Q: How can a minibinder cover a largely helical surface whose greasy side chains lie among arginines, serines and exposed backbone? The target is EspC, a type VII excreted virulence factor from Rhodococcus.

Target: MADTIRADIDELLSLSKDFQGIAGRIGRIDTRSISVGAAEGFPGGAAVVEALAAVESASQRAVSLLADRAWSTSDTIDRVAADYENTDEYFAAGLAQAVPE

Starting binder: MDEIKKIILEEALEEQAIILKEAYDEYVKDEDEDIQEAAESGFKSLMRKFIGKVADSLDVEVDYEEFDKALDNIIESFKKENQ

Computed backbone of the complex, before any changes:
């Protein structure tokens, strides 16, 4: 029983570290590689070029928000692991909390 | 675990849809139909690349057939709102 709870806690902590790595990888996405070249020869190209550039720029903010969500996931997993250390094995239902809605 | 990654990927799609709608409304909605079509093609290309980069960071695969349907629905919703 104690060994099973410790194994679940260790798995949660490993998962938390995985999401920290994910947050780092998402945060390093470079949206400058998103091309606007498809519109260059088009008669109304300025509007298309401006629209695509705006999307590229705003997508960098979206990268930051997604990285923050991965960090928040890691923090939530850490809290579930801490709750496991403070409760008995009957609360193995805490494993269900590692799969958020 | 895969469920959490799937939620993050879905949030990426939702954020990108908001960004595309704002760009469409500001730069595209009042333009000629051929300019709108060019912008829509560019939006699909950008969104596919963005979601691909996020999915790679999550180490998950994307069902591109299902993804392409979602993209088409999002773009159609922009056009419907501006009609």
């Amino acid at each position: 029983m104690a060994d099973t709870i410790r194994a679940d806690i260790d798995e949660l902590l490993s998962l938390s570290k995985d999401f920290q790595g994910i947050a780092g990888r998402i945060g390093r996405i470079d949206t400058r590689s998103i091309s606007v070249g498809a519109a260059e020869g088009f008669p109304g190209g300025a509007a298309v070029v401006e629209a695509l550039a705006a999307v590229e720029s705003a997508s960098q903010r979206a990268v930051s928000l997604l990285a923050d969500r991965a960090w928040s996931t890691s923090d939530t997993i850490d809290r579930v692991a801490a709750d496991y250390e403070n409760t008995d094995e009957y609360f193995a239902a805490g494993l269900a909390q590692a799969v958020p809605e | 675990m895969d469920e959490i990654k799937k939620i993050i990927l879905e949030e990426a799609l939702e954020e990108q849809a908001i960004i595309l709608k704002e760009a469409y409304d500001e730069y595209v909605k009042d333009e000629d139909e051929d300019i709108q079509e060019a912008a829509e093609s560019g939006f699909k290309s950008l969104m596919r690349k963005f979601i691909g980069k996020v999915a790679d960071s999550l180490d998950v695969e994307v069902d591109y057939e299902e993804f392409d349907k979602a993209l088409d629905n999002i773009i159609e919703s922009f056009k419907k709102e501006n009609q």

A: It must bury the nonpolar patches while leaving polar groups a partner or access to water. All structures and outcomes here are computed, with each effect taken from a prediction of the interface rather than a measurement.

Q: What does Ala12Ile+Ile19Leu do in the binder's first helix?

A: It ranks worse than the start, our baseline. Ile12 still meets target Leu66, but Leu19 keeps only Ala58 of its target partners, losing Val55. The altered branching may fit less well.

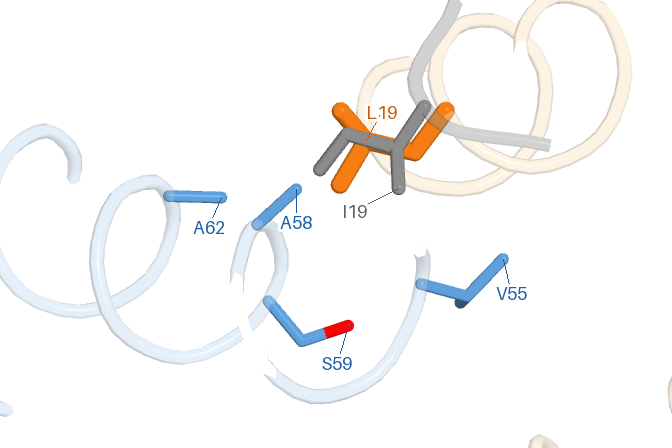
Ile19Leu near target Val55 and Ala58, with old side chains gray, new ones orange and target residues blue. In every panel, a dashed line is a polar contact in that particular model; the text counts only contacts that most of the models share.

Q: And Ala12Ile+Ile19Leu+Lys53Ala?

A: Predicted binding is greatly reduced, with no reliable pose. Trimming second-helix Lys53 is the only further change. It originally touches target Ile29, but the previous design already loses that contact, leaving the extra drop unexplained.

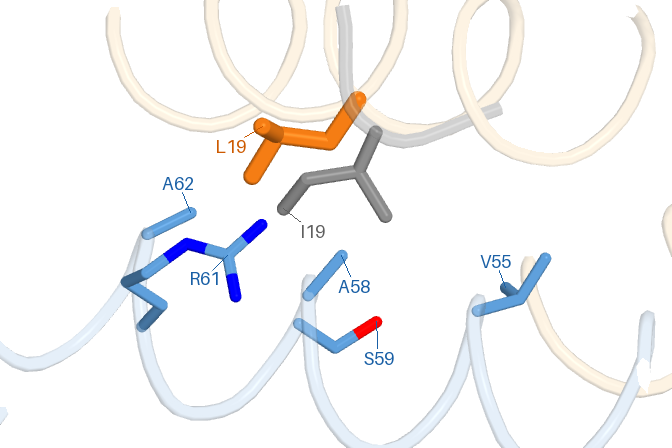
Ile19Leu beside target Val55 and Ala58.

Q: What about Ala23Phe+Leu46Val+Lys53Ile?

A: This ranks far worse and cannot be placed confidently. Second-helix Leu46 originally lies against target Ile34, Ser35, Leu52 and Val55. Valine may fall short, or Phe23 may crowd target Ala51.

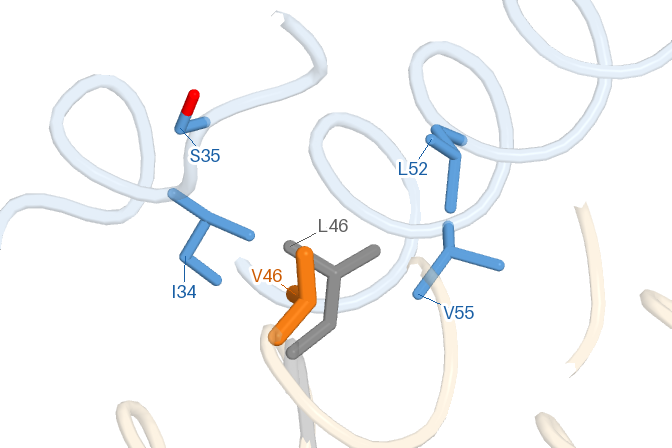
Leu46Val, overlaid on the earlier pose, near target Ile34, Leu52 and Val55.

Q: Ile7Met+Ile35Glu?

A: Predicted binding is essentially unchanged. Position 7 makes no lasting contact either way. Second-helix Glu35 gains hydrogen bonds to the target backbone at Gly45 and Val48, perhaps offset by the cost of shedding water. The baseline stays.

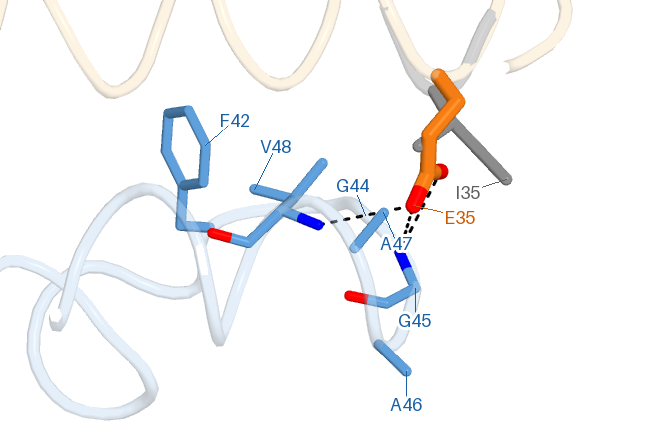
Ile35Glu beside target Gly45 and Val48.

Q: Glu15Met+Leu46Gln?

A: Predicted binding is improved, and this becomes the baseline. First-helix Glu15 only grazes target Ala62 and Leu65, whereas methionine settles against both and Leu66, plausibly suiting that nonpolar patch. Gln46 keeps most of leucine's packing and hydrogen-bonds to target Leu52's backbone. Either could be responsible.

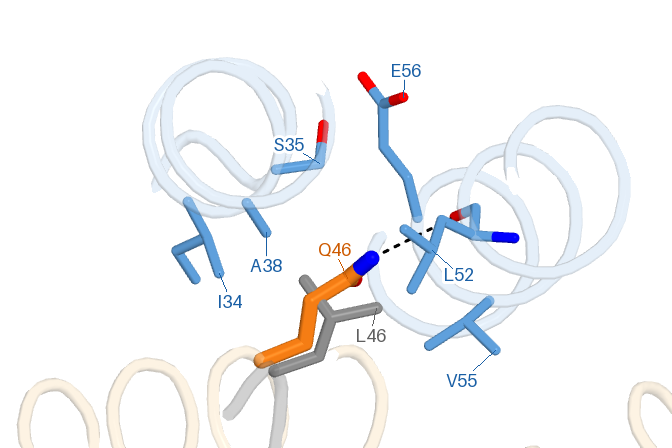
Leu46Gln among target Ile34, Ser35, Leu52 and Val55.

Q: Ile8Val+Ala12Asp+Gln16Leu, along the first helix?

A: The set is predicted to be strongly deleterious, and no dependable pose emerges. Valine shortens a side chain touching target Arg69, aspartate brings charge to target Leu66, and leucine cannot make Gln16's hydrogen bond to target Ser59.

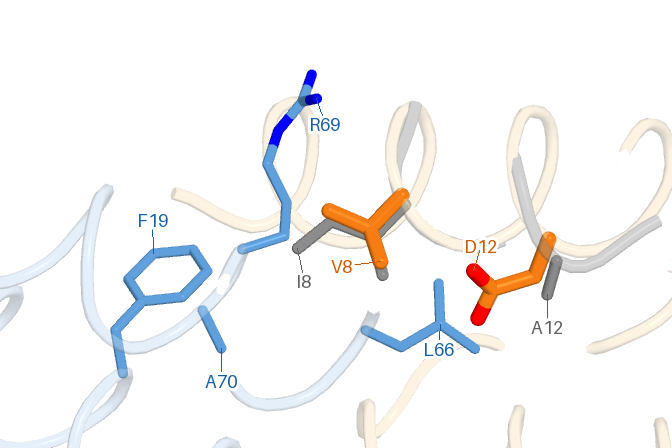
Ile8Val and Ala12Asp, overlaid on the earlier pose, near target Leu66 and Arg69.

Q: Ile4Leu+Leu13Phe+Leu20Val+Ser57Ala?

A: It ranks better, so all four carry forward. Leu4 keeps target Phe19 but loses Thr73, Val20 retains target Val55, and Phe13 makes no stable contact. Ala57 preserves the backbone hydrogen bond to target Arg25, which needs no hydroxyl. The gain may be indirect, since binder Lys49 now bonds to target Ser35's backbone and binder Lys53 reaches target Ser33.

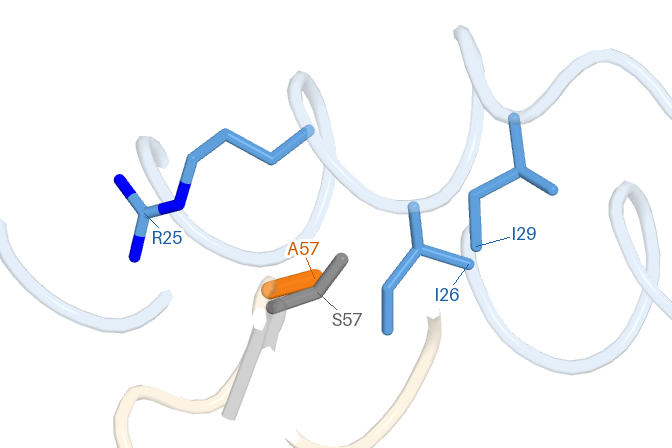
Ser57Ala beside target Arg25 and Ile26.

Q: Ala12Lys+Ser45Gln?

A: This is expected to reduce affinity sharply, and its pose is uncertain. Second-helix Ser45 only brushes target Val36, while Ala12 sits against target Leu66, where a long, charged lysine may be hard to accommodate.

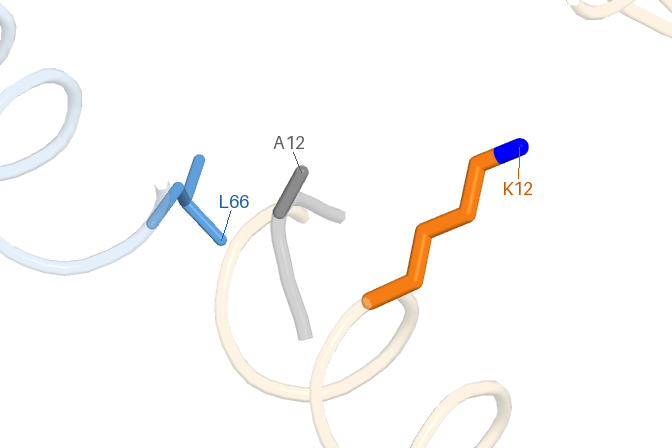
Ala12Lys, overlaid on the earlier pose, beside target Leu66.

Q: Ile19Met+Tyr27Asn+Phe50His+Lys53Leu?

A: Predicted binding is reduced. Second-helix Phe50 nestles among target Ile34, Ser59, Val63 and Leu66, but the more polar histidine hardly engages them. Met19, Asn27 and Leu53 also lose target Val55, Ala54 and Ser33, respectively, so the cost may be shared.

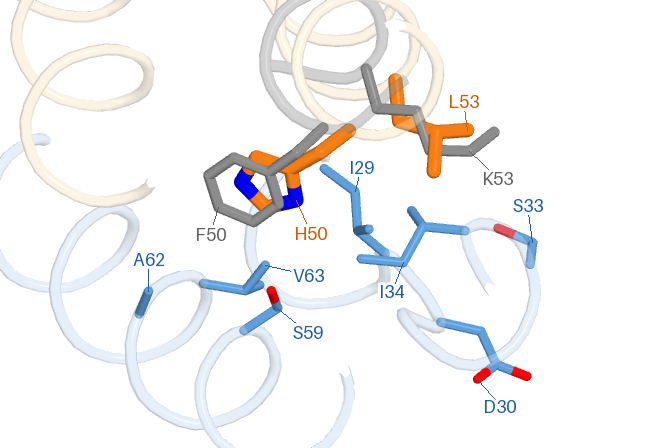
Phe50His and Lys53Leu near target Ile29, Ile34 and Val63.

Q: Tyr27Trp+Ile35Gln+Ser45Trp+Leu58Phe?

A: It ranks much worse, without a trustworthy pose. Baseline Tyr27 covers target Glu50, Ala51 and Ala54, Ile35 touches target Gly44, and Leu58 meets target Ile22. Three bulkier aromatic side chains may overcrowd the interface.

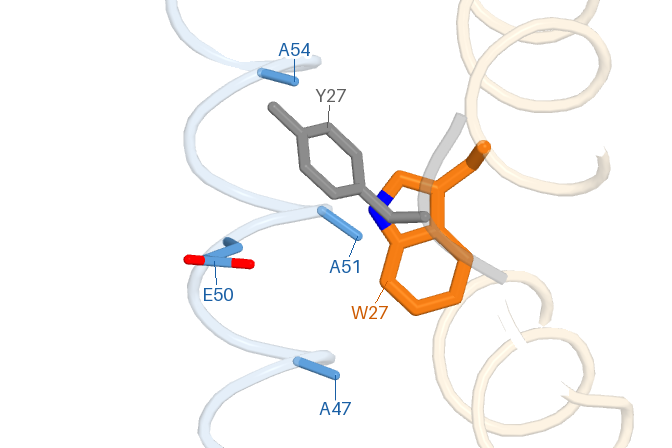
Tyr27Trp near target Glu50, Ala51 and Ala54.

Q: Lys5Leu+Phe50Trp?

A: The pair is predicted to impair binding. First-helix Leu5 touches target Phe19, as lysine does. Trp50 keeps target Val63 and Leu66 and gains Ala62, but loses Ile34 and Ser59, suggesting that the larger ring fits less well.

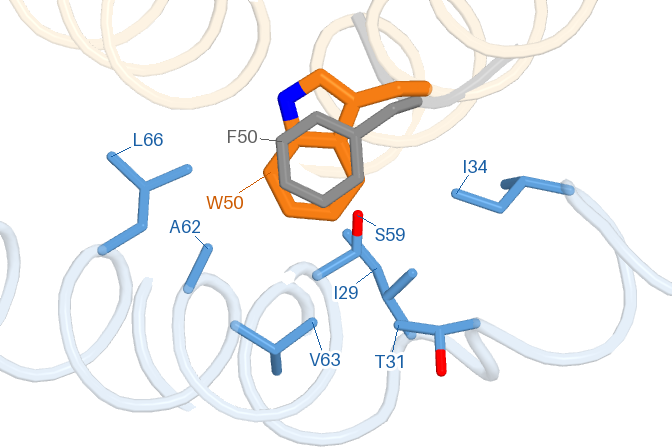
Phe50Trp among target Ile34, Ala62, Val63 and Leu66.

Q: Val20Leu+Gln46Ser?

A: These are predicted to be about neutral, and the baseline stands. Either residue at 20 meets target Val55. Ser46 gives up glutamine's packing and its bond to target Leu52's backbone, so those appear dispensable here, unless Leu20 compensates.

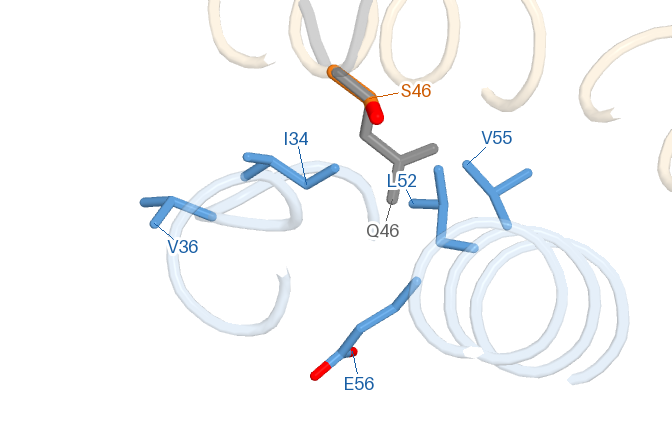
Gln46Ser near target Ile34, Leu52 and Val55.

Q: Tyr27Ile+Phe43Arg?

A: This ranks worse. Second-helix Phe43 covers target Ala51, Leu52 and Val55, whereas arginine finds no steady partner, probably because its charge is ill suited to that greasy patch. Ile27 meets target Ala47 and Val48 instead of tyrosine's partners.

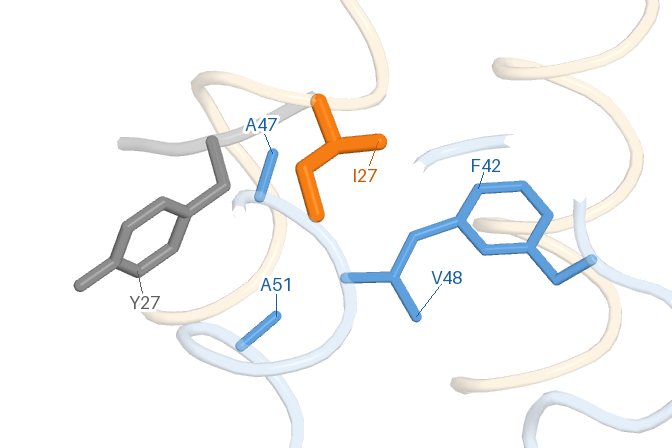
Tyr27Ile near target Ala47 and Val48, with the old binder overlaid on the new pose.

Q: Gln16Gly+Ala23Leu, both in the first helix?

A: The expected affinity is reduced. Glycine loses the hydrogen bond to target Ser59 and may loosen the helix. Leu23 trades target Ala51 for Ala54 and Val55, apparently displacing binder Ile19 and Val20 from that valine.

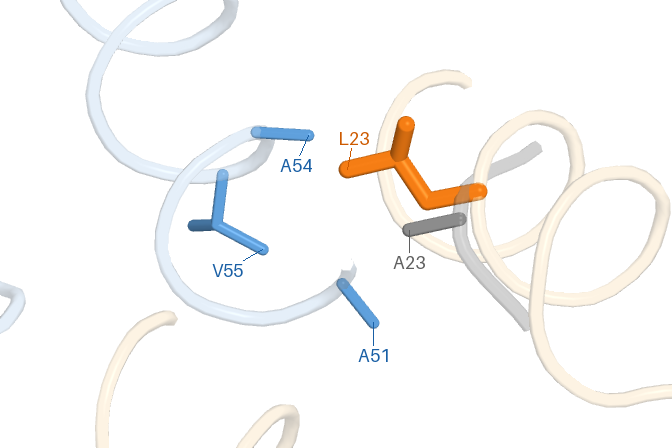
Ala23Leu beside target Ala51, Ala54 and Val55.

Q: Met1Gln+Leu4Ile+Phe43Met+Ala57Gly?

A: The combination is predicted to be deleterious. Positions 1 and 4 keep target Leu15 and Phe19. However, Met43 holds only target Val55, and Gly57 retains its backbone bond but stops packing against target Arg25 and Ile26. Thinner nonpolar coverage is a likely cause.

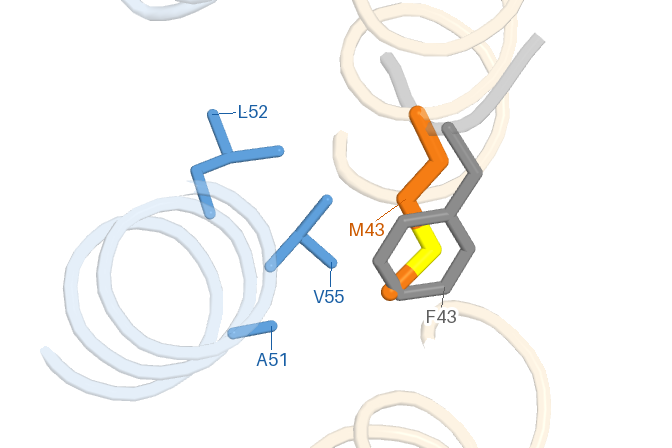
Phe43Met near target Ala51, Leu52 and Val55.

Q: Gln16Lys+Glu31Asp+Gln46Tyr+Phe50Met?

A: Predicted binding is severely reduced, leaving no credible pose. The mutations alter both glutamines that hydrogen-bond to the target, shorten a loop residue touching target Ala47 and remove the ring beside target Val63. Their effects cannot be separated.

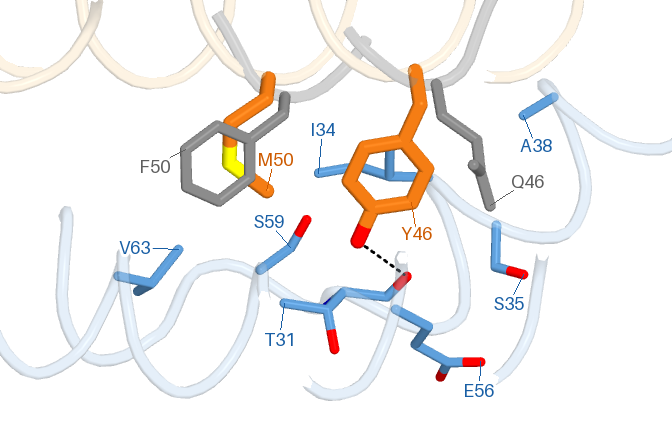
Gln46Tyr and Phe50Met near target Ile34, Ser59 and Val63.

Q: Met1Ile+Lys49Arg?

A: It ranks worse, for reasons the contacts leave unclear. Second-helix Arg49 keeps lysine's interactions with target Ile34 and Ser35 and adds Val36. Terminal Ile1 loosens its contact with target Leu15, and binder Lys53 loses target Ser33.

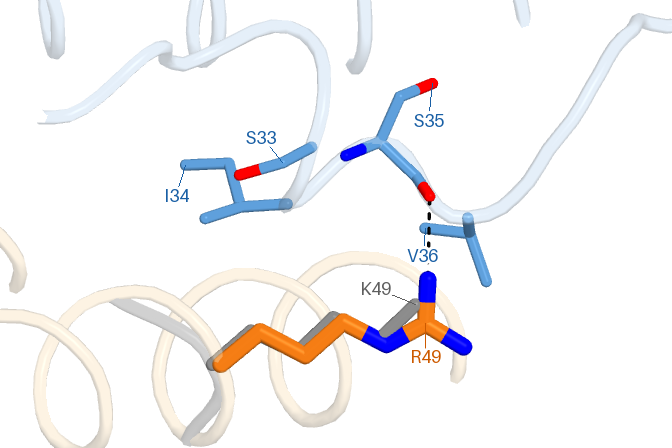
Lys49Arg beside target Ile34, Ser35 and Val36.

Q: Met1Ser+Ile7Glu+Val60Ile?

A: This is expected to enhance affinity and becomes the baseline. First-helix Ile7 has no regular partner, but glutamate forms a salt bridge with target Arg69. That is a plausible, though not isolated, source of the gain, as Ser1 only skims target Leu15 and Phe19, and loop position 60 still makes no stable contact.

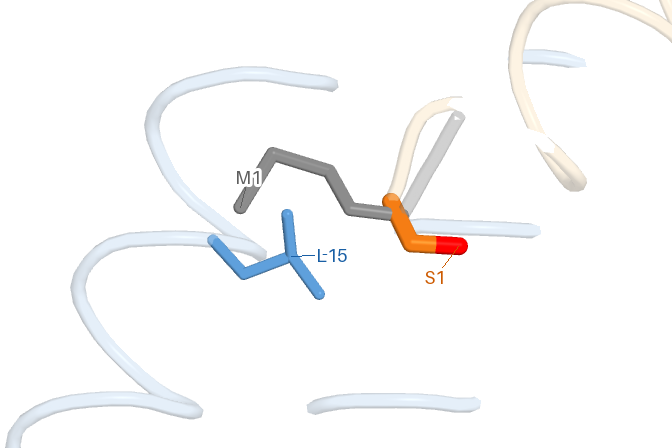
Met1Ser near target Leu15.

Q: Which design is best overall?

A: That one, which ranks far better than the start and has a confidently predicted interface. It carries Met1Ser+Ile4Leu+Ile7Glu+Leu13Phe+Glu15Met+Leu20Val+Leu46Gln+Ser57Ala+Val60Ile.

Final binder: SDELKKEILEEAFEMQAIIVKEAYDEYVKDEDEDIQEAAESGFKSQMRKFIGKVADALDIEVDYEEFDKALDNIIESFKKENQ

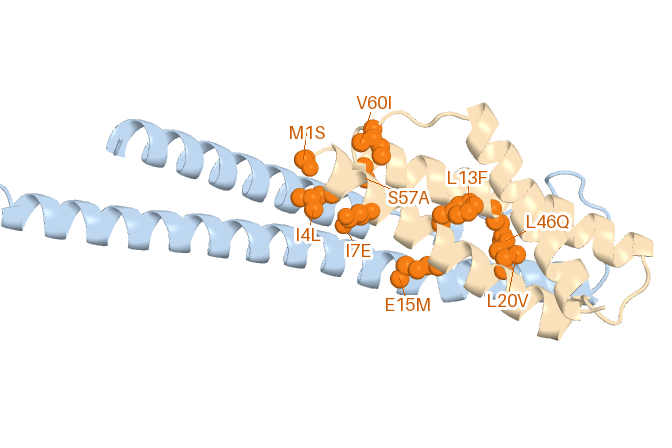
The final complex, with target pale blue, binder pale orange and side chains differing from the start as orange spheres.

Q: What does this target want from a binder?

A: The predictions favor a closely fitted nonpolar core, though mutations come in groups, so individual preferences are inferred. Binder Phe43 covers target Ala51, Leu52 and Val55, while binder Phe50 spans target Ile34, Val63 and Leu66. The first helix adds Leu4 and Ile8 on target Phe19, Met15 on target Leu65 and Leu66, Ile19 on target Val55, and Tyr27 over target Ala51. Small alanines suit binder positions 12, 23 and 57.

Around that core, they favor polar partners: binder Glu7 and Glu11 for target Arg69, Gln16 for target Ser59, and Lys49 for target Ser35's backbone, with binder Lys53 lying along target Ile29. They disfavor bulk or charge at binder position 12, bulk at 23, and replacing the phenylalanines at 43 or 50.